Q: The target is a MarR family transcriptional regulator from Streptomyces, possibly just one domain of it: MTGSASSQRAALENAVRLYGGYWDTVRGLHTLRDAGHEPQQKHTRRILRGLANDGLLVKVEDRPVRYRAVRTD

The starting binder is a nanobody: QLQLVESGGGLVQAGGSMRLSCAASGSSADYGTGWHRQAPGKQRELVAAIDGKISNADDSVKGRFTISRDNTKNTVYLQMNSLKVEDTAVYYCAREDFHPFLFKRYWGQGTQVTVSS

Structure prediction before any mutation:
Amino acid sequence: MTGSASSQRAALENAVRLYGGYWDTVRGLHTLRDAGHEPQQKHTRRILRGLANDGLLVKVEDRPVRYRAVRTD
Amino acid sequence: QLQLVESGGGLVQAGGSMRLSCAASGSSADYGTGWHRQAPGKQRELVAAIDGKISNADDSVKGRFTISRDNTKNTVYLQMNSLKVEDTAVYYCAREDFHPFLFKRYWGQGTQVTVSS
Repeated sequence: MTGSASSQRAALENAVRLYGGYWDTVRGLHTLRDAGHEPQQKHTRRILRGLANDGLLVKVEDRPVRYRAVRTD
Repeated sequence: QLQLVESGGGLVQAGGSMRLSCAASGSSADYGTGWHRQAPGKQRELVAAIDGKISNADDSVKGRFTISRDNTKNTVYLQMNSLKVEDTAVYYCAREDFHPFLFKRYWGQGTQVTVSS
């Protein structure tokens, strides 16, 4: 219905890896909708936090929460 | 306002090559640009993106598709080589506003790429 956690996580992870740059919940929601999902705000925040815990994002701001993608070059 | 015009699509035989262009007007430098594609009945998928000097392609097209940018023309290119029938889709370019608090993604109208066997 809204897609599985692994499906939405995979889509957002791929976008983070390919686009890089700054990420917040708004960008995450748009990204997931563009990929055909119907994301919930709470779940999108959870995915972004998970990507940060996994080292793909680094939190750079708390209010509002913002991340920067980790570059590998 | 940012306006995007895709071009370069068309019909091509499997194994062939094609170059898509995404020309932008009214934008400042350093926007991230991505190429997405959508085949009939499928979800739109991101296939390649470029931000500054760093470019990336999805694993499904890596080695075959190359994204590049010409800042003097404010244009991003997608070079597609070794095309397969499964690459058939409408290809859309997307550009992002660099103002994160006012995130906005702009889309072109799309260009059809059809790969025949």

With both chains numbered sequentially, rather than by an antibody scheme, where do they meet?

A: Every structure and every effect on binding discussed here is computed, not measured. Binder Leu46 in the framework and Ala49 in CDR2 lie against target Leu18 and Tyr19, and framework His36 hydrogen-bonds to that tyrosine. CDR3 covers a target helix bearing Arg27, His30 and Asp34 and reaches target Arg66. Each mutant is compared with the template, the best design so far.

Q: What is the verdict on E96I with F103I: a help, a hindrance, or neither?

A: A predicted hindrance, so the template stays. In CDR3, Glu96 forms a salt bridge with target Arg27 and touches target Tyr19, while Phe103 rests on target Arg27 and His30. The mutant cannot be placed reliably on the target, so its contacts are unknown, and neither mutation can be blamed alone.

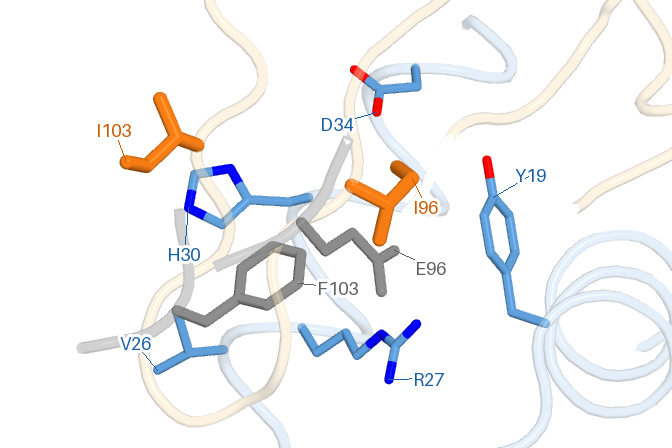
E96I and F103I near target Tyr19, Arg27 and His30, with old side chains gray, new ones orange and target residues blue. Throughout, dashed lines are the polar contacts of just the one model drawn; the text follows the consensus of the predictions, so the two can differ.

Q: Were the binder to carry T33F and N56Y, how would it fare?

A: Likely worse than the template. Thr33 in CDR1 only grazes target Tyr19, but Asn56 in CDR2 hydrogen-bonds to the backbone of target Arg17 and Leu18. A large ring might not fit where that short amide sits, though no dependable complex emerges to show it.

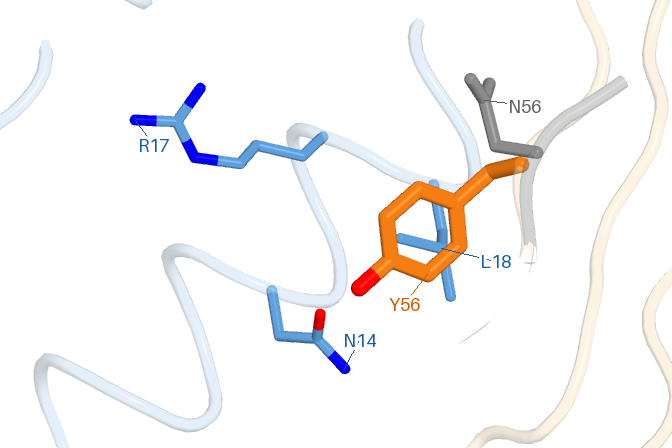
N56Y overlaid on the template's pose, beside target Asn14, Arg17 and Leu18.

Q: Does the mutant with G32R, G34S and N56Y bind less or more avidly?

A: Less avidly, by prediction, and its placement is uncertain. Both CDR1 glycines lie at the edge of target Tyr19, and binder Asn56 again loses its amide. Tyr56 is common to both setbacks and thus a suspect, but neither mutant isolates it.

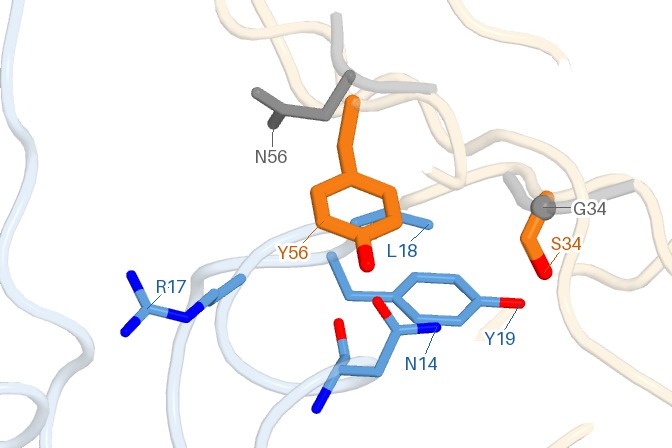
N56Y and G34S overlaid on the template's pose, near target Arg17, Leu18 and Tyr19.

Q: Are A49M and E96D a help, a hindrance, or neither?

A: A computed hindrance, with no trustworthy pose. Binder Ala49 sits against target Leu18 and Tyr19, where methionine may be too long. Binder Asp96 keeps its charge but has less reach toward target Arg27. Either could be responsible.

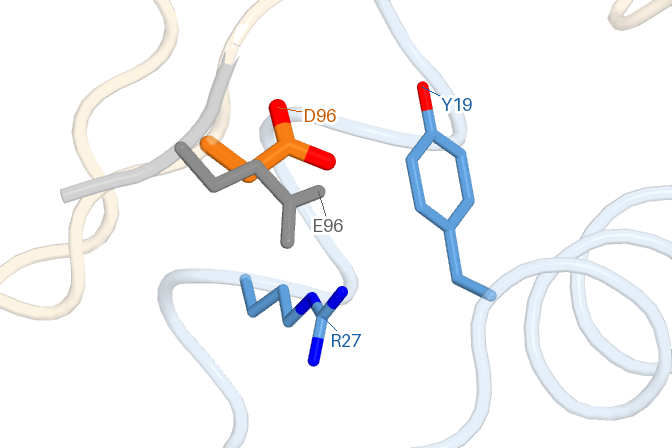
E96D overlaid on the template's pose, with target Tyr19 and Arg27.

Q: How would the binder fare with D58Y, F101Y and R105H?

A: Likely worse. In the template, binder Asp58 hydrogen-bonds to target Asn14, binder Phe101 lies on target Pro64 and Arg66, and binder Arg105 pairs with target Asp34, though close to the like charge of target Arg27. Several contacts are at stake together, and the mutant's arrangement is too uncertain to show what replaces them.

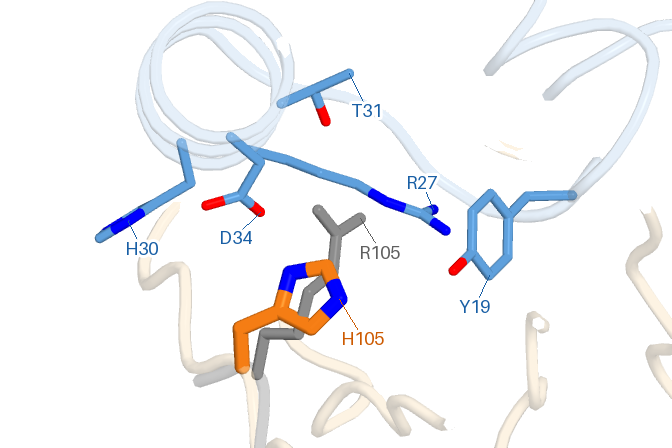
R105H overlaid on the template's pose, near target Arg27, His30 and Asp34.

Q: With I54T, N56S and D58E, is binding less or more avid?

A: About equally avid in the prediction, so the template stays. In CDR2, Thr54 barely reaches target Arg71, Ser56 still touches target Leu18 but loses the backbone hydrogen bonds, and Glu58 gives up the bond to target Asn14. The backbone of binder Leu46 now bonds to that asparagine, which may offset the losses.

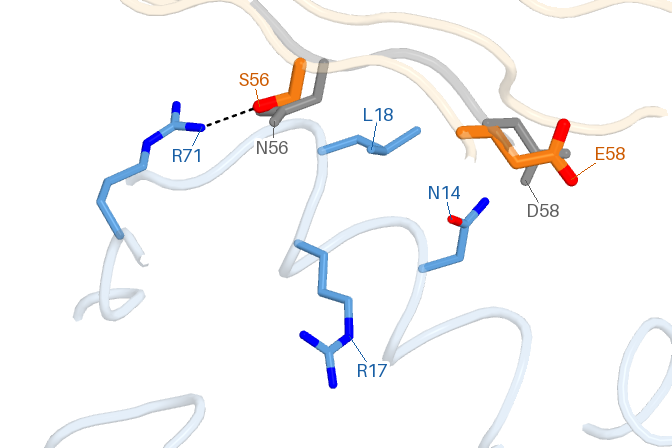
N56S and D58E beside target Asn14, Arg17 and Leu18.

Q: What is the verdict on D51N with F101G?

A: A predicted help, and this becomes the template. In CDR2, Asp51 only brushes the target, whereas Asn51 hydrogen-bonds to the backbone of target Tyr19, perhaps because an amide can donate a hydrogen bond and a carboxylate cannot. In CDR3, Gly101 trades the ring's packing on target Pro64 and Arg66 for a backbone bond to target Asp24.

Binder Phe98 also settles against target Tyr22 and Trp23, and the backbone of binder Gly34 bonds to target Tyr19. Glycine's flexibility may let CDR3 reseat, but the two mutations' effects cannot be separated.

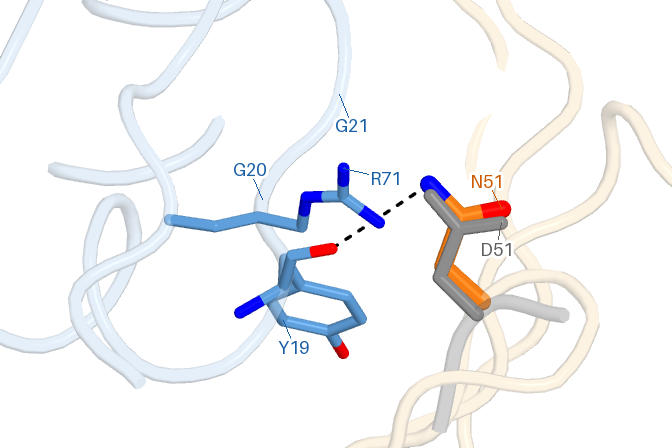
D51N beside target Tyr19, Gly20, Gly21 and Arg71.

Q: Were the binder to carry G32P and F103V, how would it fare?

A: Likely better, and both are carried forward. Binder Pro32 presses its nonpolar ring against target Tyr19, which glycine hardly reaches. Binder Val103 keeps phenylalanine's contacts with target Arg27 and His30, suggesting that a ring is unnecessary there. The gain comes although binder His36 loses its bond to target Tyr19, binder Glu96 its packing there, and binder Phe98 its packing on target Trp23, so the contacts explain it only partly.

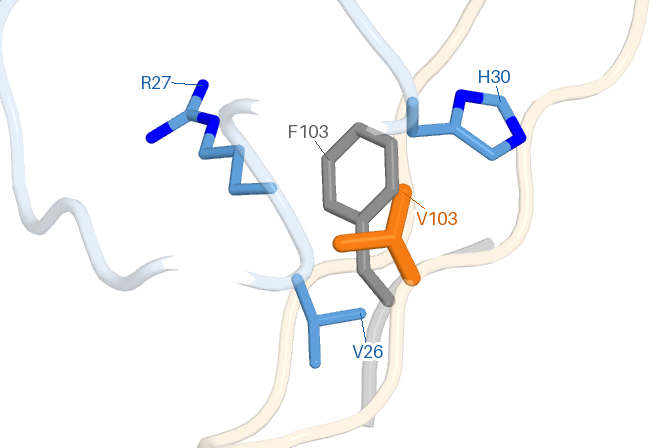
F103V against target Val26, Arg27 and His30.

Q: Does the mutant with D58I and G101L bind less or more avidly?

A: Less avidly, as modelled. Binder Ile58 exchanges the hydrogen bond to target Asn14 for contact with target Leu18. Binder Leu101 loses the backbone bond to target Asp24 and finds no lasting partner, while binder Phe98 also slips off that aspartate. The added hydrophobic surface apparently does not repay the lost bonds.

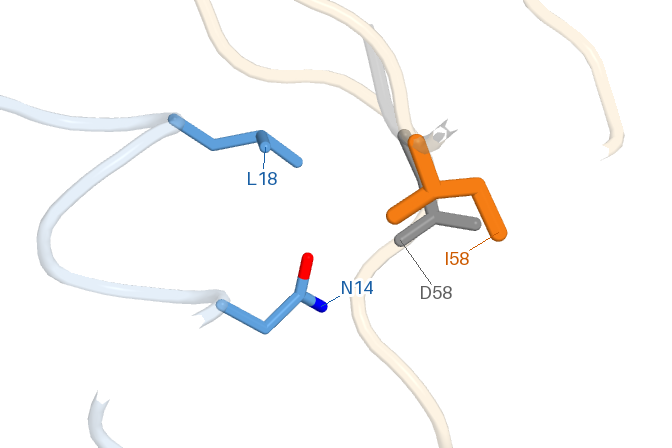
D58I beside target Asn14 and Leu18.

Q: Are E96I and F98Y a help, a hindrance, or neither?

A: A computed help, giving a new template. Binder Ile96 gives up the salt bridge to target Arg27 and packs against target Tyr19. Binder Tyr98 keeps the ring's contacts with target Tyr22, Asp24 and Arg27 and adds a hydrogen bond to that aspartate, a natural partner for a hydroxyl. Binder His36 regains its bond to target Tyr19, and binder Arg105 gains one to target His30.

E96I also appears in the weaker-ranked pairing with F103I, so a mutation's company matters. Here the salt bridge is evidently dispensable.

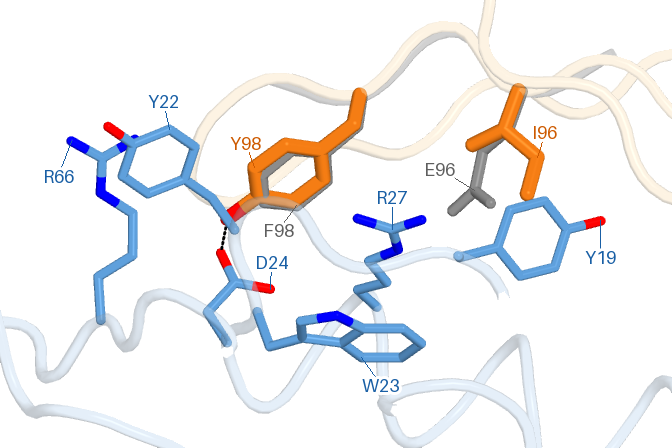
F98Y and E96I among target Tyr19, Tyr22, Asp24 and Arg27.

Q: How would the binder fare with N51M and P100Y?

A: Likely far worse, with no credible placement on the target. Methionine's side chain cannot reproduce the bond from binder Asn51 to the backbone of target Tyr19. Binder Pro100 rests on target Arg66 and may also hold CDR3 in shape. Either loss could contribute.

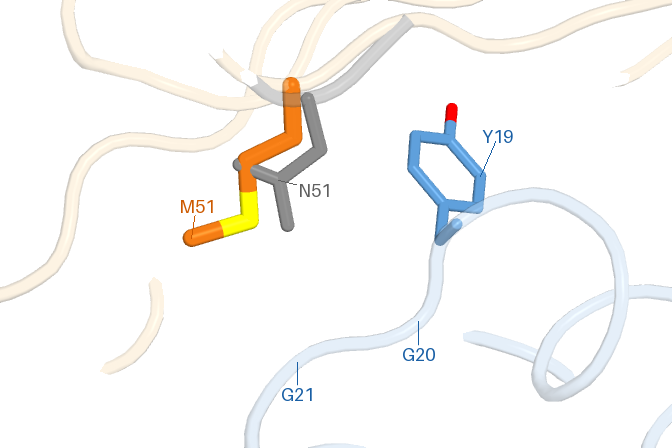
N51M overlaid on the template's pose, near target Tyr19, Gly20 and Gly21.

Q: With K53E, L102S and R105T, is binding less or more avid?

A: More avid, by prediction, and all three join the template. Binder Thr105 replaces arginine's salt bridge to target Asp34 with a hydrogen bond, and bonds to target His30 through both backbone and side chain. A short polar residue seems to suit this helix face. Binder position 53 has no stable contact before or after, and position 102 still only skims target Val26, but indirect contributions remain possible.

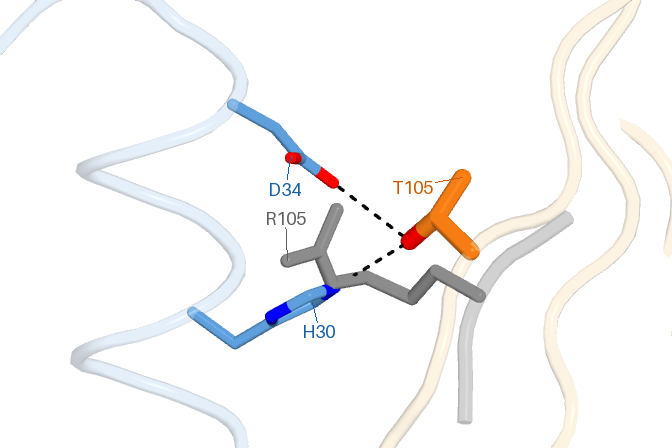
R105T beside target His30 and Asp34.

Q: What is the verdict on P32V, I96Y and V103T?

A: A large predicted hindrance. Binder Val32 and Tyr96 both still lie against target Tyr19, and Tyr96 even adds a hydrogen bond to it, but binder Gly34 loses its own. Binder Thr103 retains target His30 while letting go of target Val26 and Arg27. Extra bulk at 96 or polarity at 103 may be the cost; a new hydrogen bond is no guarantee of improvement.

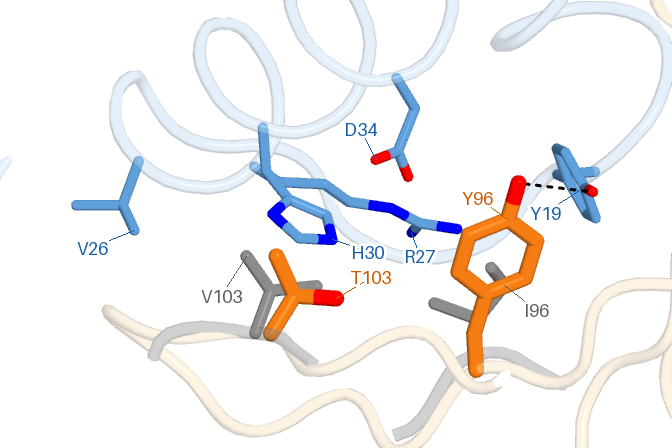
V103T and I96Y near target Tyr19, Val26, Arg27 and His30.

Q: Were the binder to carry G52D and H99T, how would it fare?

A: Likely on par with the template, which stays. Neither position 52 in CDR2 nor 99 in CDR3 makes a persistent contact with the target, before or after, which probably explains the tolerance.

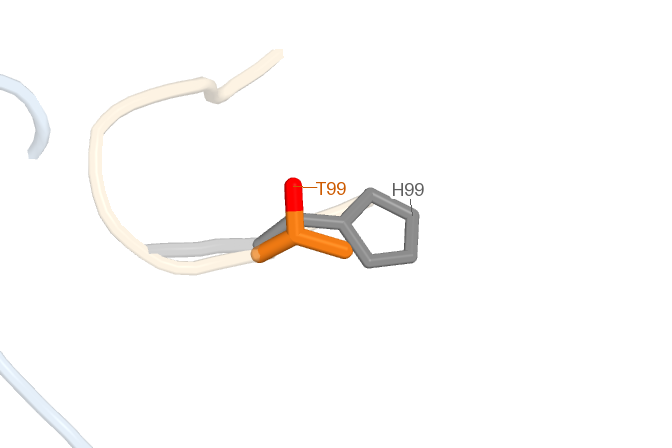
H99T, with no target residue near enough to be drawn.

Q: Does the mutant with Y98K and S102F bind less or more avidly?

A: Far less avidly, as computed. Binder Lys98 loses tyrosine's contacts with target Tyr22 and Asp24 and puts a positive charge beside target Arg27. Elsewhere, binder His36 and Gly101 lose their hydrogen bonds, and binder Pro100 leaves target Arg66. Binder Phe102, like serine, scarcely meets target Val26, so the lost ring and charge repulsion at 98 are the likelier cause.

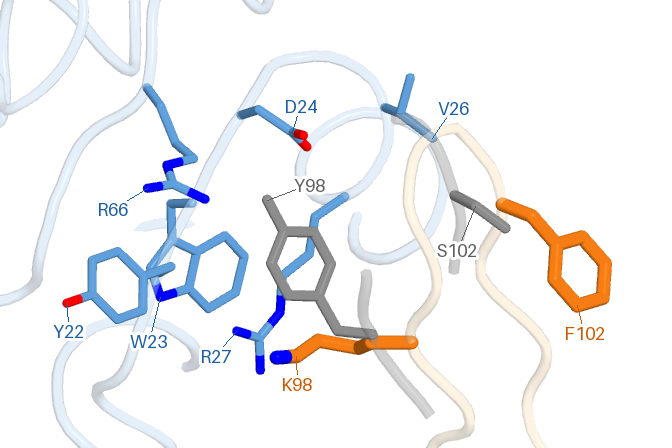
Y98K and S102F near target Tyr22, Asp24, Val26 and Arg27.

Q: Are S28L and K104R a help, a hindrance, or neither?

A: A predicted help, and both are kept. Position 28 in CDR1 has no steady partner either way, and Arg104 in CDR3, like lysine, only grazes target His30. Binder Gly34 loses its bond to target Tyr19, and binder Val103 its contact with target Arg27. The contacts do not explain this gain.

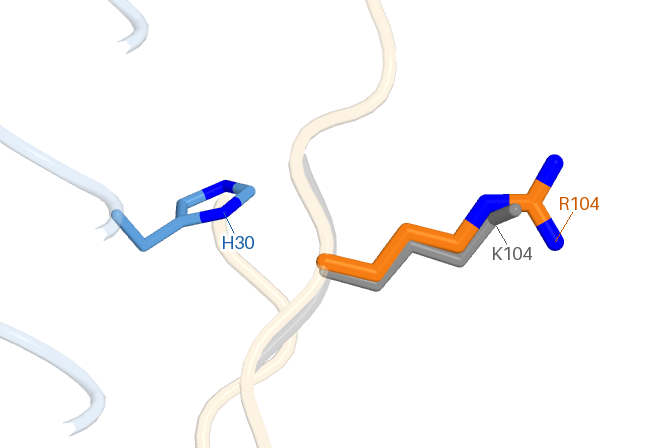
K104R beside target His30.

Q: Which design comes out best overall?

A: That mutant, which is predicted to bind far better than the start, with a confidently modelled interface. It carries S28L, G32P, D51N, K53E, E96I, F98Y, F101G, L102S, F103V, K104R and R105T: QLQLVESGGGLVQAGGSMRLSCAASGSLADYPTGWHRQAPGKQRELVAAINGEISNADDSVKGRFTISRDNTKNTVYLQMNSLKVEDTAVYYCARIDYHPGSVRTYWGQGTQVTVSS

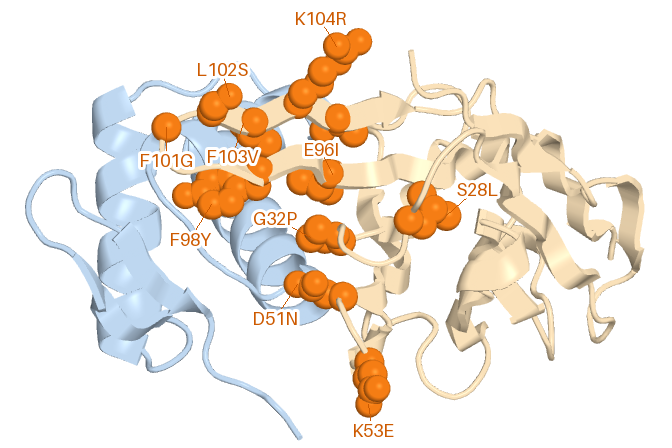
The whole final complex, with the target pale blue, the binder pale orange and side chains that differ from the start as orange spheres.

Q: What does this target want from a binder?

A: The predictions favor surrounding target Tyr19 with modest nonpolar side chains, from binder Pro32, Leu46, Ala49 and Ile96, with hydrogen bonds from binder His36 and Asn51. Nearby, short polar residues at binder 56 and 58 bond to target Leu18 and Asn14, and conservative changes there seem tolerated.

In CDR3, they favor tyrosine at 98 against target Tyr22, Asp24 and Arg27, proline at 100 on target Arg66, and glycine at 101 offering its backbone to target Asp24. Along the helix, they favor a compact valine at binder 103 and a threonine at 105 that bonds to target His30 and Asp34.

They disfavor a positive charge at binder 98, bulky replacements at 56, 58, 100 and 101, loss of the amide at 51, and tyrosine at 96 combined with valine at 32 and threonine at 103. Because the mutations come in groups, each preference for a single position remains an inference.